User: The target is papillomavirus protein E6.

Target sequence: MFWGALLSMERPTSVRDLCMSLKLSLLDLSLACKFCGNNITNIEKLLFDKAGFQLIWRENNAFGCCQYCARVCSVVEQCFGSHRHLTSEELVNVTKTLQQLSLRCLGCLSILSEADKELCAELNDFSVVRGKTRGLCSLCRLPP

Starting minibinder: MEDYDDSHNFLANFFRIIKKEFKKNKKKYLKKLSKKFSPKDFKRVKKLLRTFYNEYGDDDDDFD

Co-folded model of the target and the binder:
Amino acid sequence: MFWGALLSMERPTSVRDLCMSLKLSLLDLSLACKFCGNNITNIEKLLFDKAGFQLIWRENNAFGCCQYCARVCSVVEQCFGSHRHLTSEELVNVTKTLQQLSLRCLGCLSILSEADKELCAELNDFSVVRGKTRGLCSLCRLPP
Amino acid sequence: MEDYDDSHNFLANFFRIIKKEFKKNKKKYLKKLSKKFSPKDFKRVKKLLRTFYNEYGDDDDDFD
């Protein structure tokens, strides 16, 4: 136990912090997806933390979210409201503060990197979904 | 209106809000979702939503 805060923070919110708390490598951690019950692969553990997702805790068990279920979640969000292109006026406003904005991917809900946000602005392909600005991350830009 | 993007647990709040919206008009949203997926994929999605719905809902009845 190298964290004095562990006495007050018993529930890690990231896969990285969970591994540290359990003294396990990422390869040795067993983590289930909360939605489908499947084991989350090693690459998906990295993608989970990079996406800016937090572990879901139920009765002292931690759960994550696999990539398939993250993509299903994105489609569900799009079905709730209008899905439209960002207007030119909105693009100007978004671009003014782009580095300060935390935006999520249209395709997988991952937090966009700075490079992702810059490319979305350059291509003018931001969307608005349920009042939230979304763009494509590098993975979701790749053809199927 | 509810802002799950900025919450301390995005997934937990996303699913709470999504479930609340889904309950308002389950049939409408299932119809919309059926158009976004192949029939095989939609069958899988309905099963996932059943699990999700039971986790955050009191209703034992599912859509199937």

Model: All structures and binding outcomes here are computer predictions, not measurements.

User: What happens with Asn9 to Arg and Phe10 to Leu in the binder?

Model: Predicted affinity is far lower, so the starting design remains the template. Binder Asn9 touches target Gln54 and hydrogen-bonds to the Leu55 backbone, whereas Arg finds no stable partner. At position 10, in helix 1, Leu keeps target Arg104 and Leu109 but loses Phe53 and a backbone bond to Gln54.

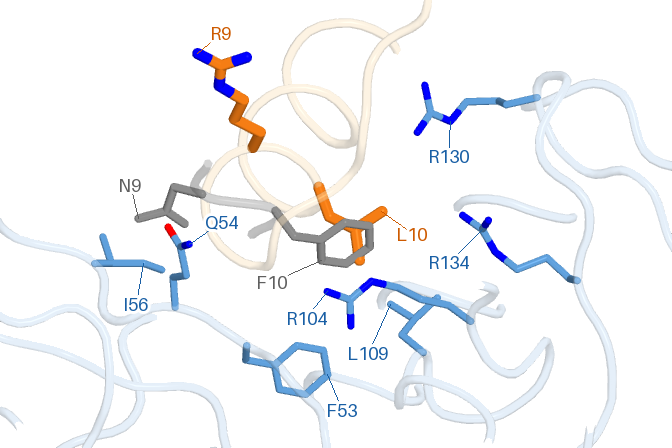
Asn9 to Arg and Phe10 to Leu near target Phe53, Gln54 and Arg104, with old side chains gray, new ones orange and target residues blue. The close-ups each come from a single predicted structure, whose polar contacts are dashed; only those that persist from model to model count as bonds in the text.

User: And Asp3 to Tyr with Asn9 to Tyr?

Model: Predicted affinity is lower. The binder's opening loop loses Asp3's salt bridge to target Lys132. The pose shifts, and Tyr9 lies against target Phe53, Arg104 and Leu109, apparently a poor trade for Asn's backbone bond.

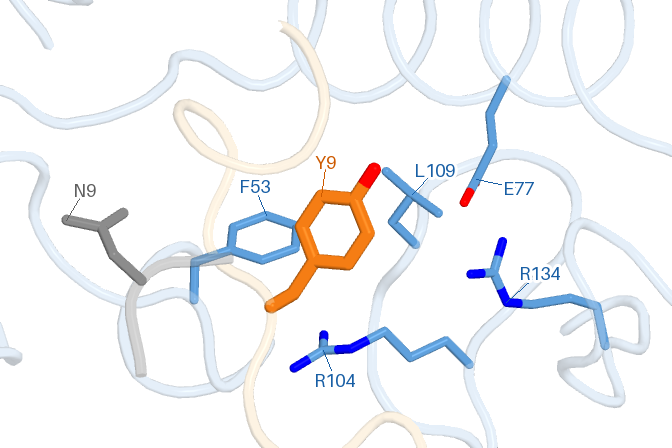
Asn9 to Tyr near target Phe53, Arg104 and Leu109, with the old binder overlaid on the new pose.

User: What about Ala12 to Tyr and Ile17 to Met?

Model: Predicted affinity is higher, and this variant becomes the template. Ile17 only grazes target Arg130, while the longer, flexible Met rests against both Arg130 and Phe80. Tyr12 merely brushes target Ile56 and Arg58. Met's added packing is a plausible cause, though neither replacement is tested alone.

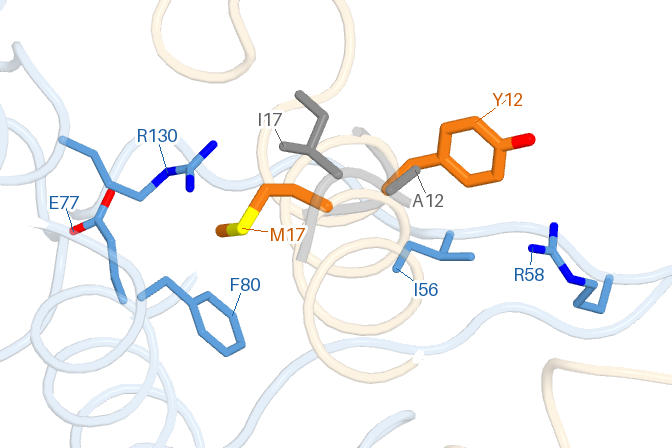
Ala12 to Tyr and Ile17 to Met near target Ile56, Arg58, Phe80 and Arg130.

User: Next, Glu21 to Arg and Leu48 to Tyr?

Model: This pair gives much lower predicted affinity. Reversing the charge at binder position 21 removes a salt bridge to target Arg130, though Arg bonds to the Phe80 backbone. In helix 3, Tyr48 keeps Leu's contacts with target Cys36 and Tyr68 and adds Cys69. The lost charge pair may outweigh these gains.

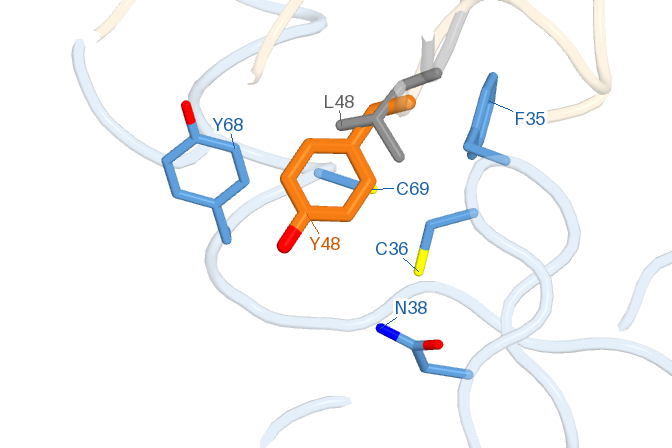
Leu48 to Tyr beside target Cys36, Tyr68 and Cys69.

User: How do Ile18 to Phe and Thr51 to Asn fare?

Model: They lower predicted affinity. Binder Ile18 fits against target Cys73, Val76 and Phe80; Phe loses Cys73, perhaps because a flat ring fits less snugly. Neither residue at binder position 51 makes lasting contact.

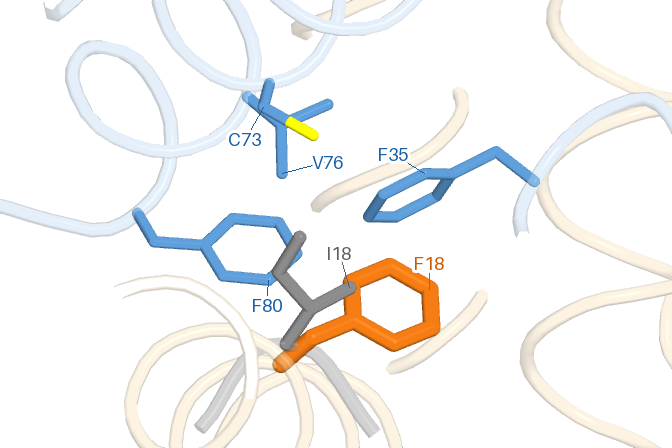
Ile18 to Phe near target Cys73, Val76 and Phe80.

User: And Asp3 to Glu with Phe15 to Asn?

Model: Predicted affinity is far lower. Binder Phe15 nestles among target Lys34, Phe35, Ile56 and Cys73, and small, polar Asn probably leaves that largely hydrophobic patch unfilled. Glu3 keeps the negative charge but loses the bridge to target Lys132.

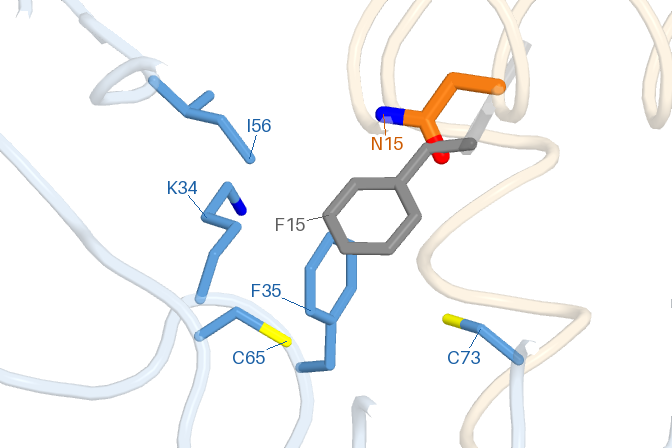
Phe15 to Asn among target Lys34, Phe35, Ile56 and Cys73.

User: What about Leu33 to Ala and Lys36 to Leu, in helix 2?

Model: The variant has much lower predicted affinity. Binder Leu33 covers target Val75, Val76 and Cys79, while Ala scarcely reaches Cys79. Lys36 lies along Val75 and Cys79, but Leu keeps only Cys79. Both replacements shrink the hydrophobic contact.

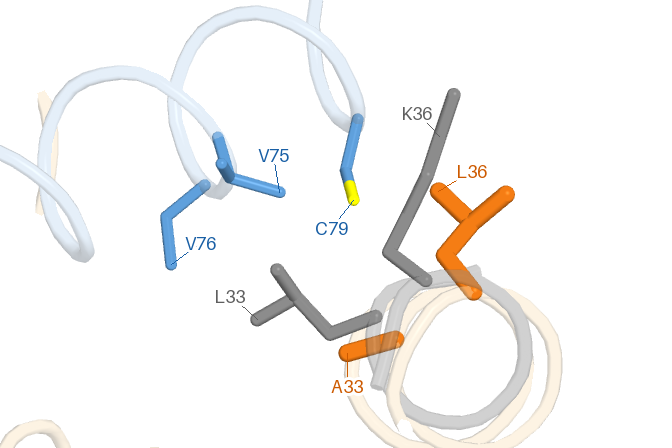
Leu33 to Ala and Lys36 to Leu facing target Val75, Val76 and Cys79.

User: Now His8 to Ser and Leu49 to Arg?

Model: Predicted affinity is far lower. Binder position 8 only skims target Gln54 either way. Leu49 leans on target Phe35, whereas Arg has no stable contact and the pose moves, suggesting that a charge suits this spot poorly.

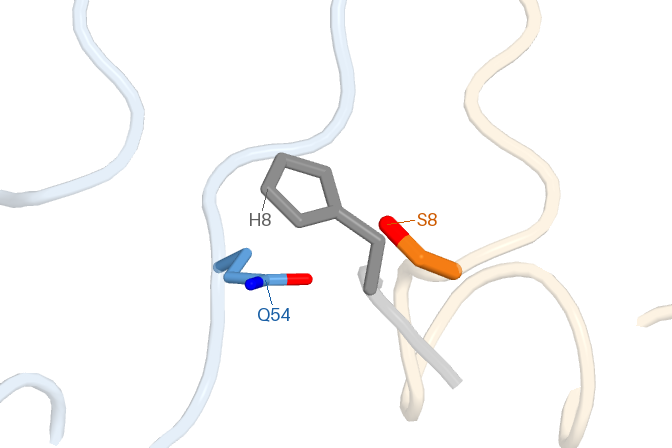
His8 to Ser beside target Gln54.

User: And Asp3 to Leu with Phe10 to Ile?

Model: These leave predicted affinity much lower. Uncharged Leu3 cannot pair with target Lys132. Ile10 retains target Phe53 and Arg104 but loses Leu109 and the Gln54 bond. Like Leu earlier, it seems too small to span the ring's partners.

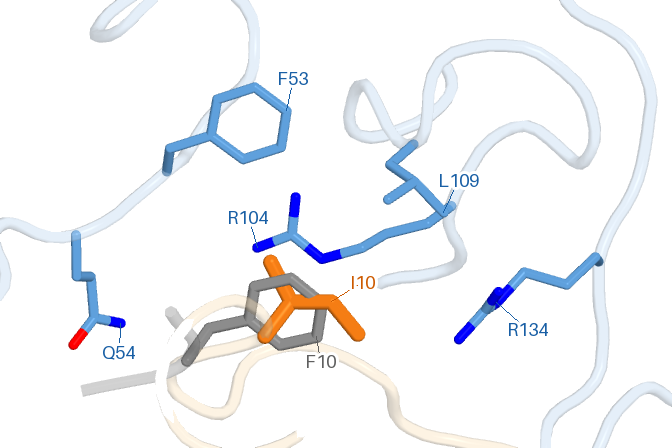
Phe10 to Ile near target Phe53, Gln54, Arg104 and Leu109.

User: What do Tyr4 to Trp and Leu48 to Glu do?

Model: They lower predicted affinity. Binder Tyr4 hydrogen-bonds to target Glu77 and Arg130; Trp, lacking the hydroxyl, loses both bonds and just brushes target Arg11. Glu48 still meets target Cys36 and Tyr68, but brings a charge to a fairly nonpolar surface.

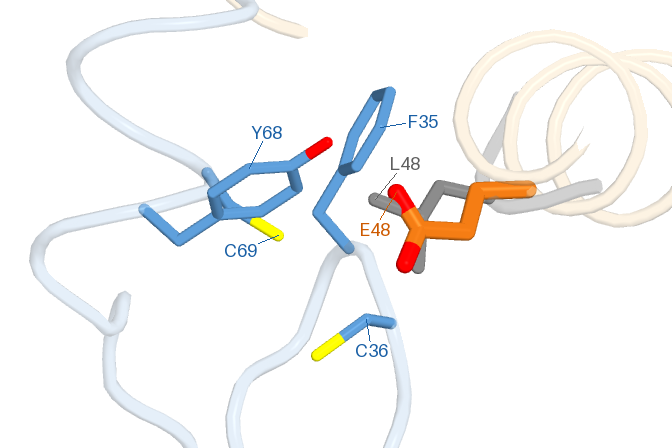
Leu48 to Glu beside target Cys36 and Tyr68.

User: How about Thr51 to Asn with Glu55 to Asp?

Model: Predicted affinity is higher, making this the new template. There is little contact between the previous template's Glu55 and target Lys34, whereas shorter Asp forms a salt bridge with it, plus a backbone hydrogen bond to target Arg58. Asn51 has no steady partner, so Asp is the likelier contributor, though not isolated.

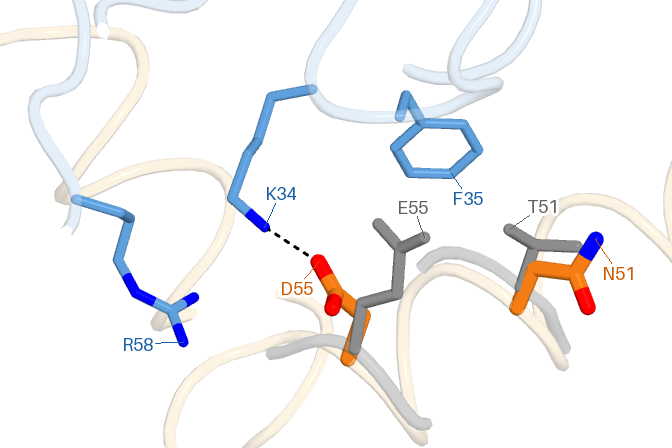
Thr51 to Asn and Glu55 to Asp near target Lys34, Phe35 and Arg58.

User: Next, Phe14 to Leu and Val45 to Ile?

Model: Predicted affinity is lower. Binder Phe14 spans target Cys73, Glu77 and Leu109, while Leu reaches only Glu77, so the ring's breadth probably matters. Ile45 meets target Val72 just as Val does.

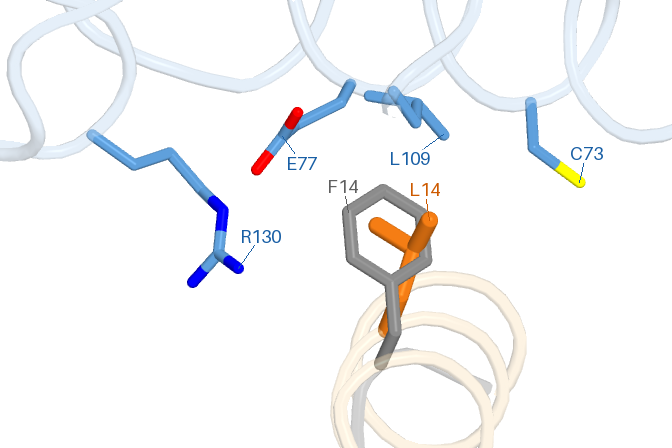
Phe14 to Leu near target Cys73, Glu77 and Leu109.

User: And Tyr29 to Phe with Phe52 to Met?

Model: The result is far lower predicted affinity. Without its hydroxyl, binder residue 29 trades target Cys79 for Val76 while keeping Phe80. Met52 still touches target Phe35, though without ring-to-ring packing. The pose shifts, and these modest contact changes hardly explain so large a drop.

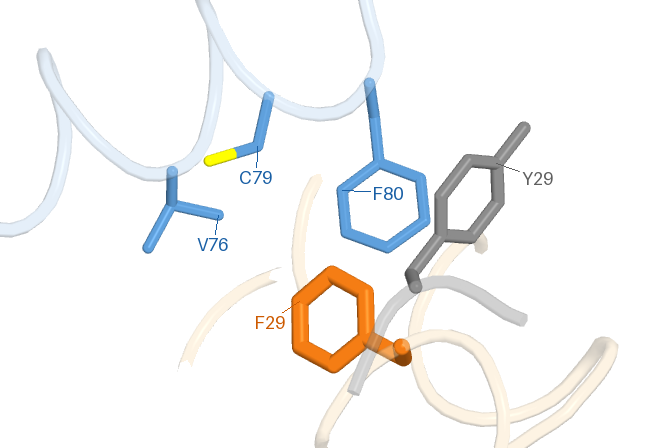
Tyr29 to Phe near target Val76, Cys79 and Phe80.

User: What about Ile18 to Phe with Asp41 to Glu?

Model: Predicted affinity is lower. Binder Phe18 again gives up target Cys73, and Glu41 only grazes target Tyr68, where Asp has no stable contact. The repeated loss suggests that Ile's branched shape fits better.

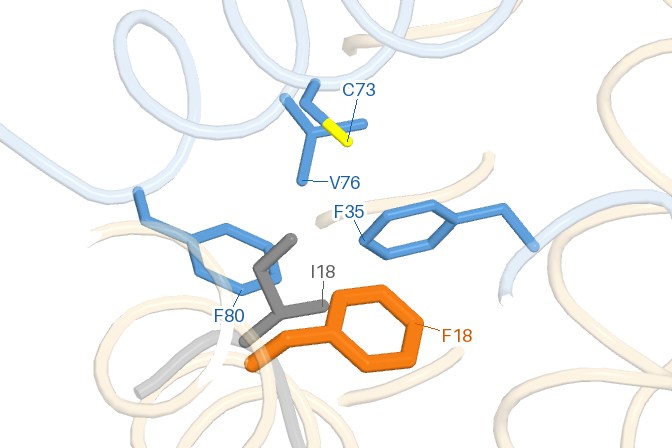
Ile18 to Phe beside target Phe35, Cys73, Val76 and Phe80.

User: And Lys36 to Asn with Phe37 to Tyr?

Model: This variant has lower predicted affinity. Binder Asn36 keeps target Val75 but loses Cys79, probably for want of Lys's long carbon chain. Tyr37 touches Val75 as Phe does.

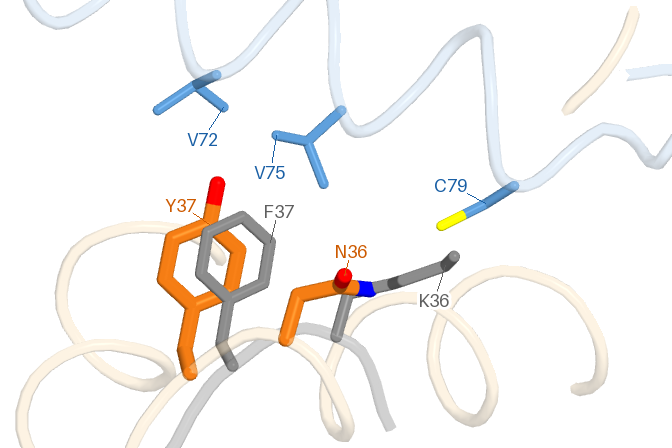
Lys36 to Asn and Phe37 to Tyr near target Val75 and Cys79.

User: What if Tyr29 to Phe accompanies Lys36 to Asn?

Model: Predicted affinity is far lower. Both binder positions let go of target Cys79. Both variants carrying Phe29 fall steeply, hinting that Tyr's hydroxyl helps seat helix 2.

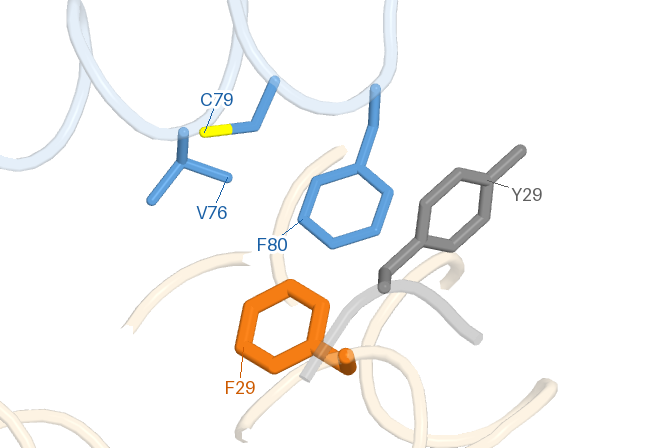
Tyr29 to Phe facing target Val76, Cys79 and Phe80.

User: How about Asn9 to Ser and Lys36 to Val?

Model: Together they make predicted affinity much lower. Binder Ser9 loses the bond to the target Leu55 backbone, and Val36 only skims target Val75 and Cys79. Both side chains appear too short.

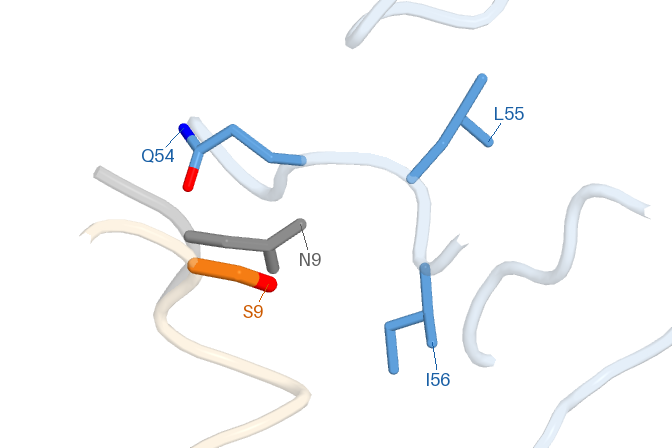
Asn9 to Ser near target Gln54, Leu55 and Ile56.

User: And Leu33 to Ser with Lys36 to Ile?

Model: Predicted affinity is far lower. Small, polar Ser33 abandons target Val75, Val76 and Cys79, Ile36 holds only Cys79, and the pose shifts. As with Ala33, helix 2 seems to lose a hydrophobic anchor.

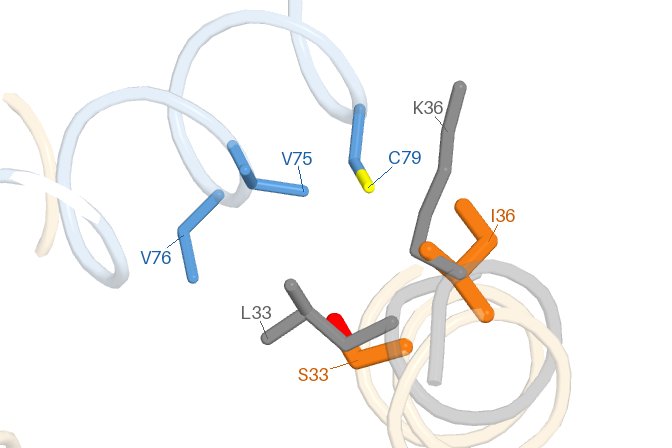
Leu33 to Ser and Lys36 to Ile opposite target Val75, Val76 and Cys79.

User: What about Asp5 to Trp and Phe52 to Leu?

Model: They give much lower predicted affinity. Binder Asp5 forms a salt bridge with target Arg134. In a shifted pose, Trp instead lies against target Cys73, Arg104 and Leu109 and bonds to Glu77, while binder Asn9 loses its contacts. Leu52 hardly reaches target Phe35. The new packing apparently cannot repay these losses.

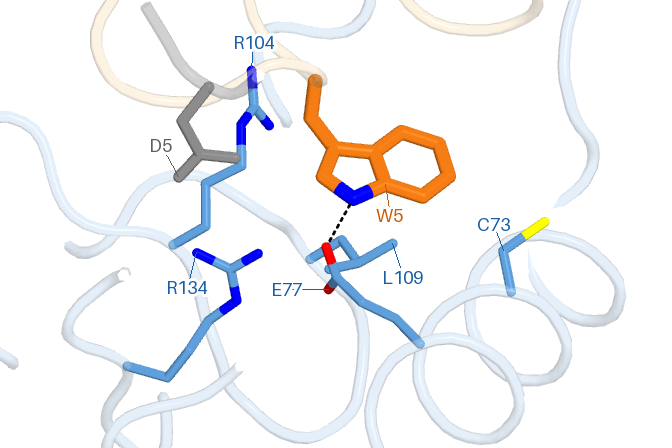
Asp5 to Trp near target Glu77, Arg104, Leu109 and Arg134, with the old binder overlaid on the new pose.

User: Which design is best overall?

Model: The template carrying Ala12 to Tyr, Ile17 to Met, Thr51 to Asn and Glu55 to Asp, whose predicted affinity is far higher than the starting design's.

Final sequence: MEDYDDSHNFLYNFFRMIKKEFKKNKKKYLKKLSKKFSPKDFKRVKKLLRNFYNDYGDDDDDFD

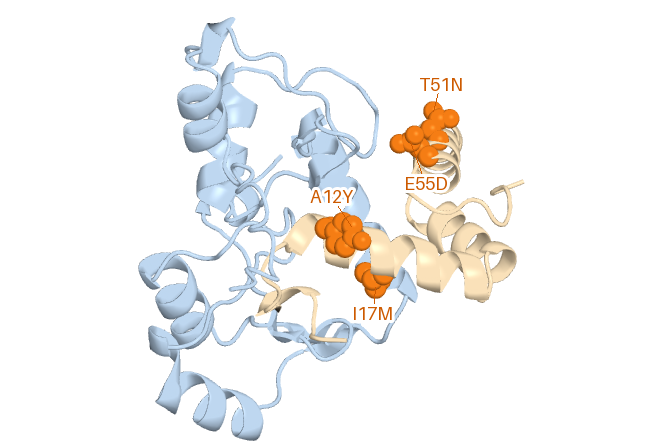
The final complex, with the target pale blue, the binder pale orange and side chains that differ from the start as orange spheres.

User: What does this target want from a binder?

Model: Replacements come in pairs, so individual preferences are inferences. The predictions favor a broad hydrophobic face: binder Phe10, Phe14 and Phe15 spanning target Phe53, Leu109, Cys73 and Phe35, with branched Ile18 and flexible Met17 against Phe80. Binder Tyr29, Leu33 and long Lys36 cover the target's Val75 to Phe80 stretch, and Leu48, Leu49 and Phe52 gather around target Phe35.

At the edges, they favor binder Asp3, Asp5, Glu21 and Asp55, paired with target Lys132, Arg134, Arg130 and Lys34 respectively, plus hydrogen bonds from binder Asn9 and Tyr4. Tyr4 loses some contact with target Glu77 in every variant with lower predicted affinity, even after distant replacements, so that loop's placement looks delicate.

The predictions disfavor shrinking the hydrophobic anchors, putting charges on nonpolar patches, removing the acidic partners, and adding bulky rings at binder positions 5, 9 or 18.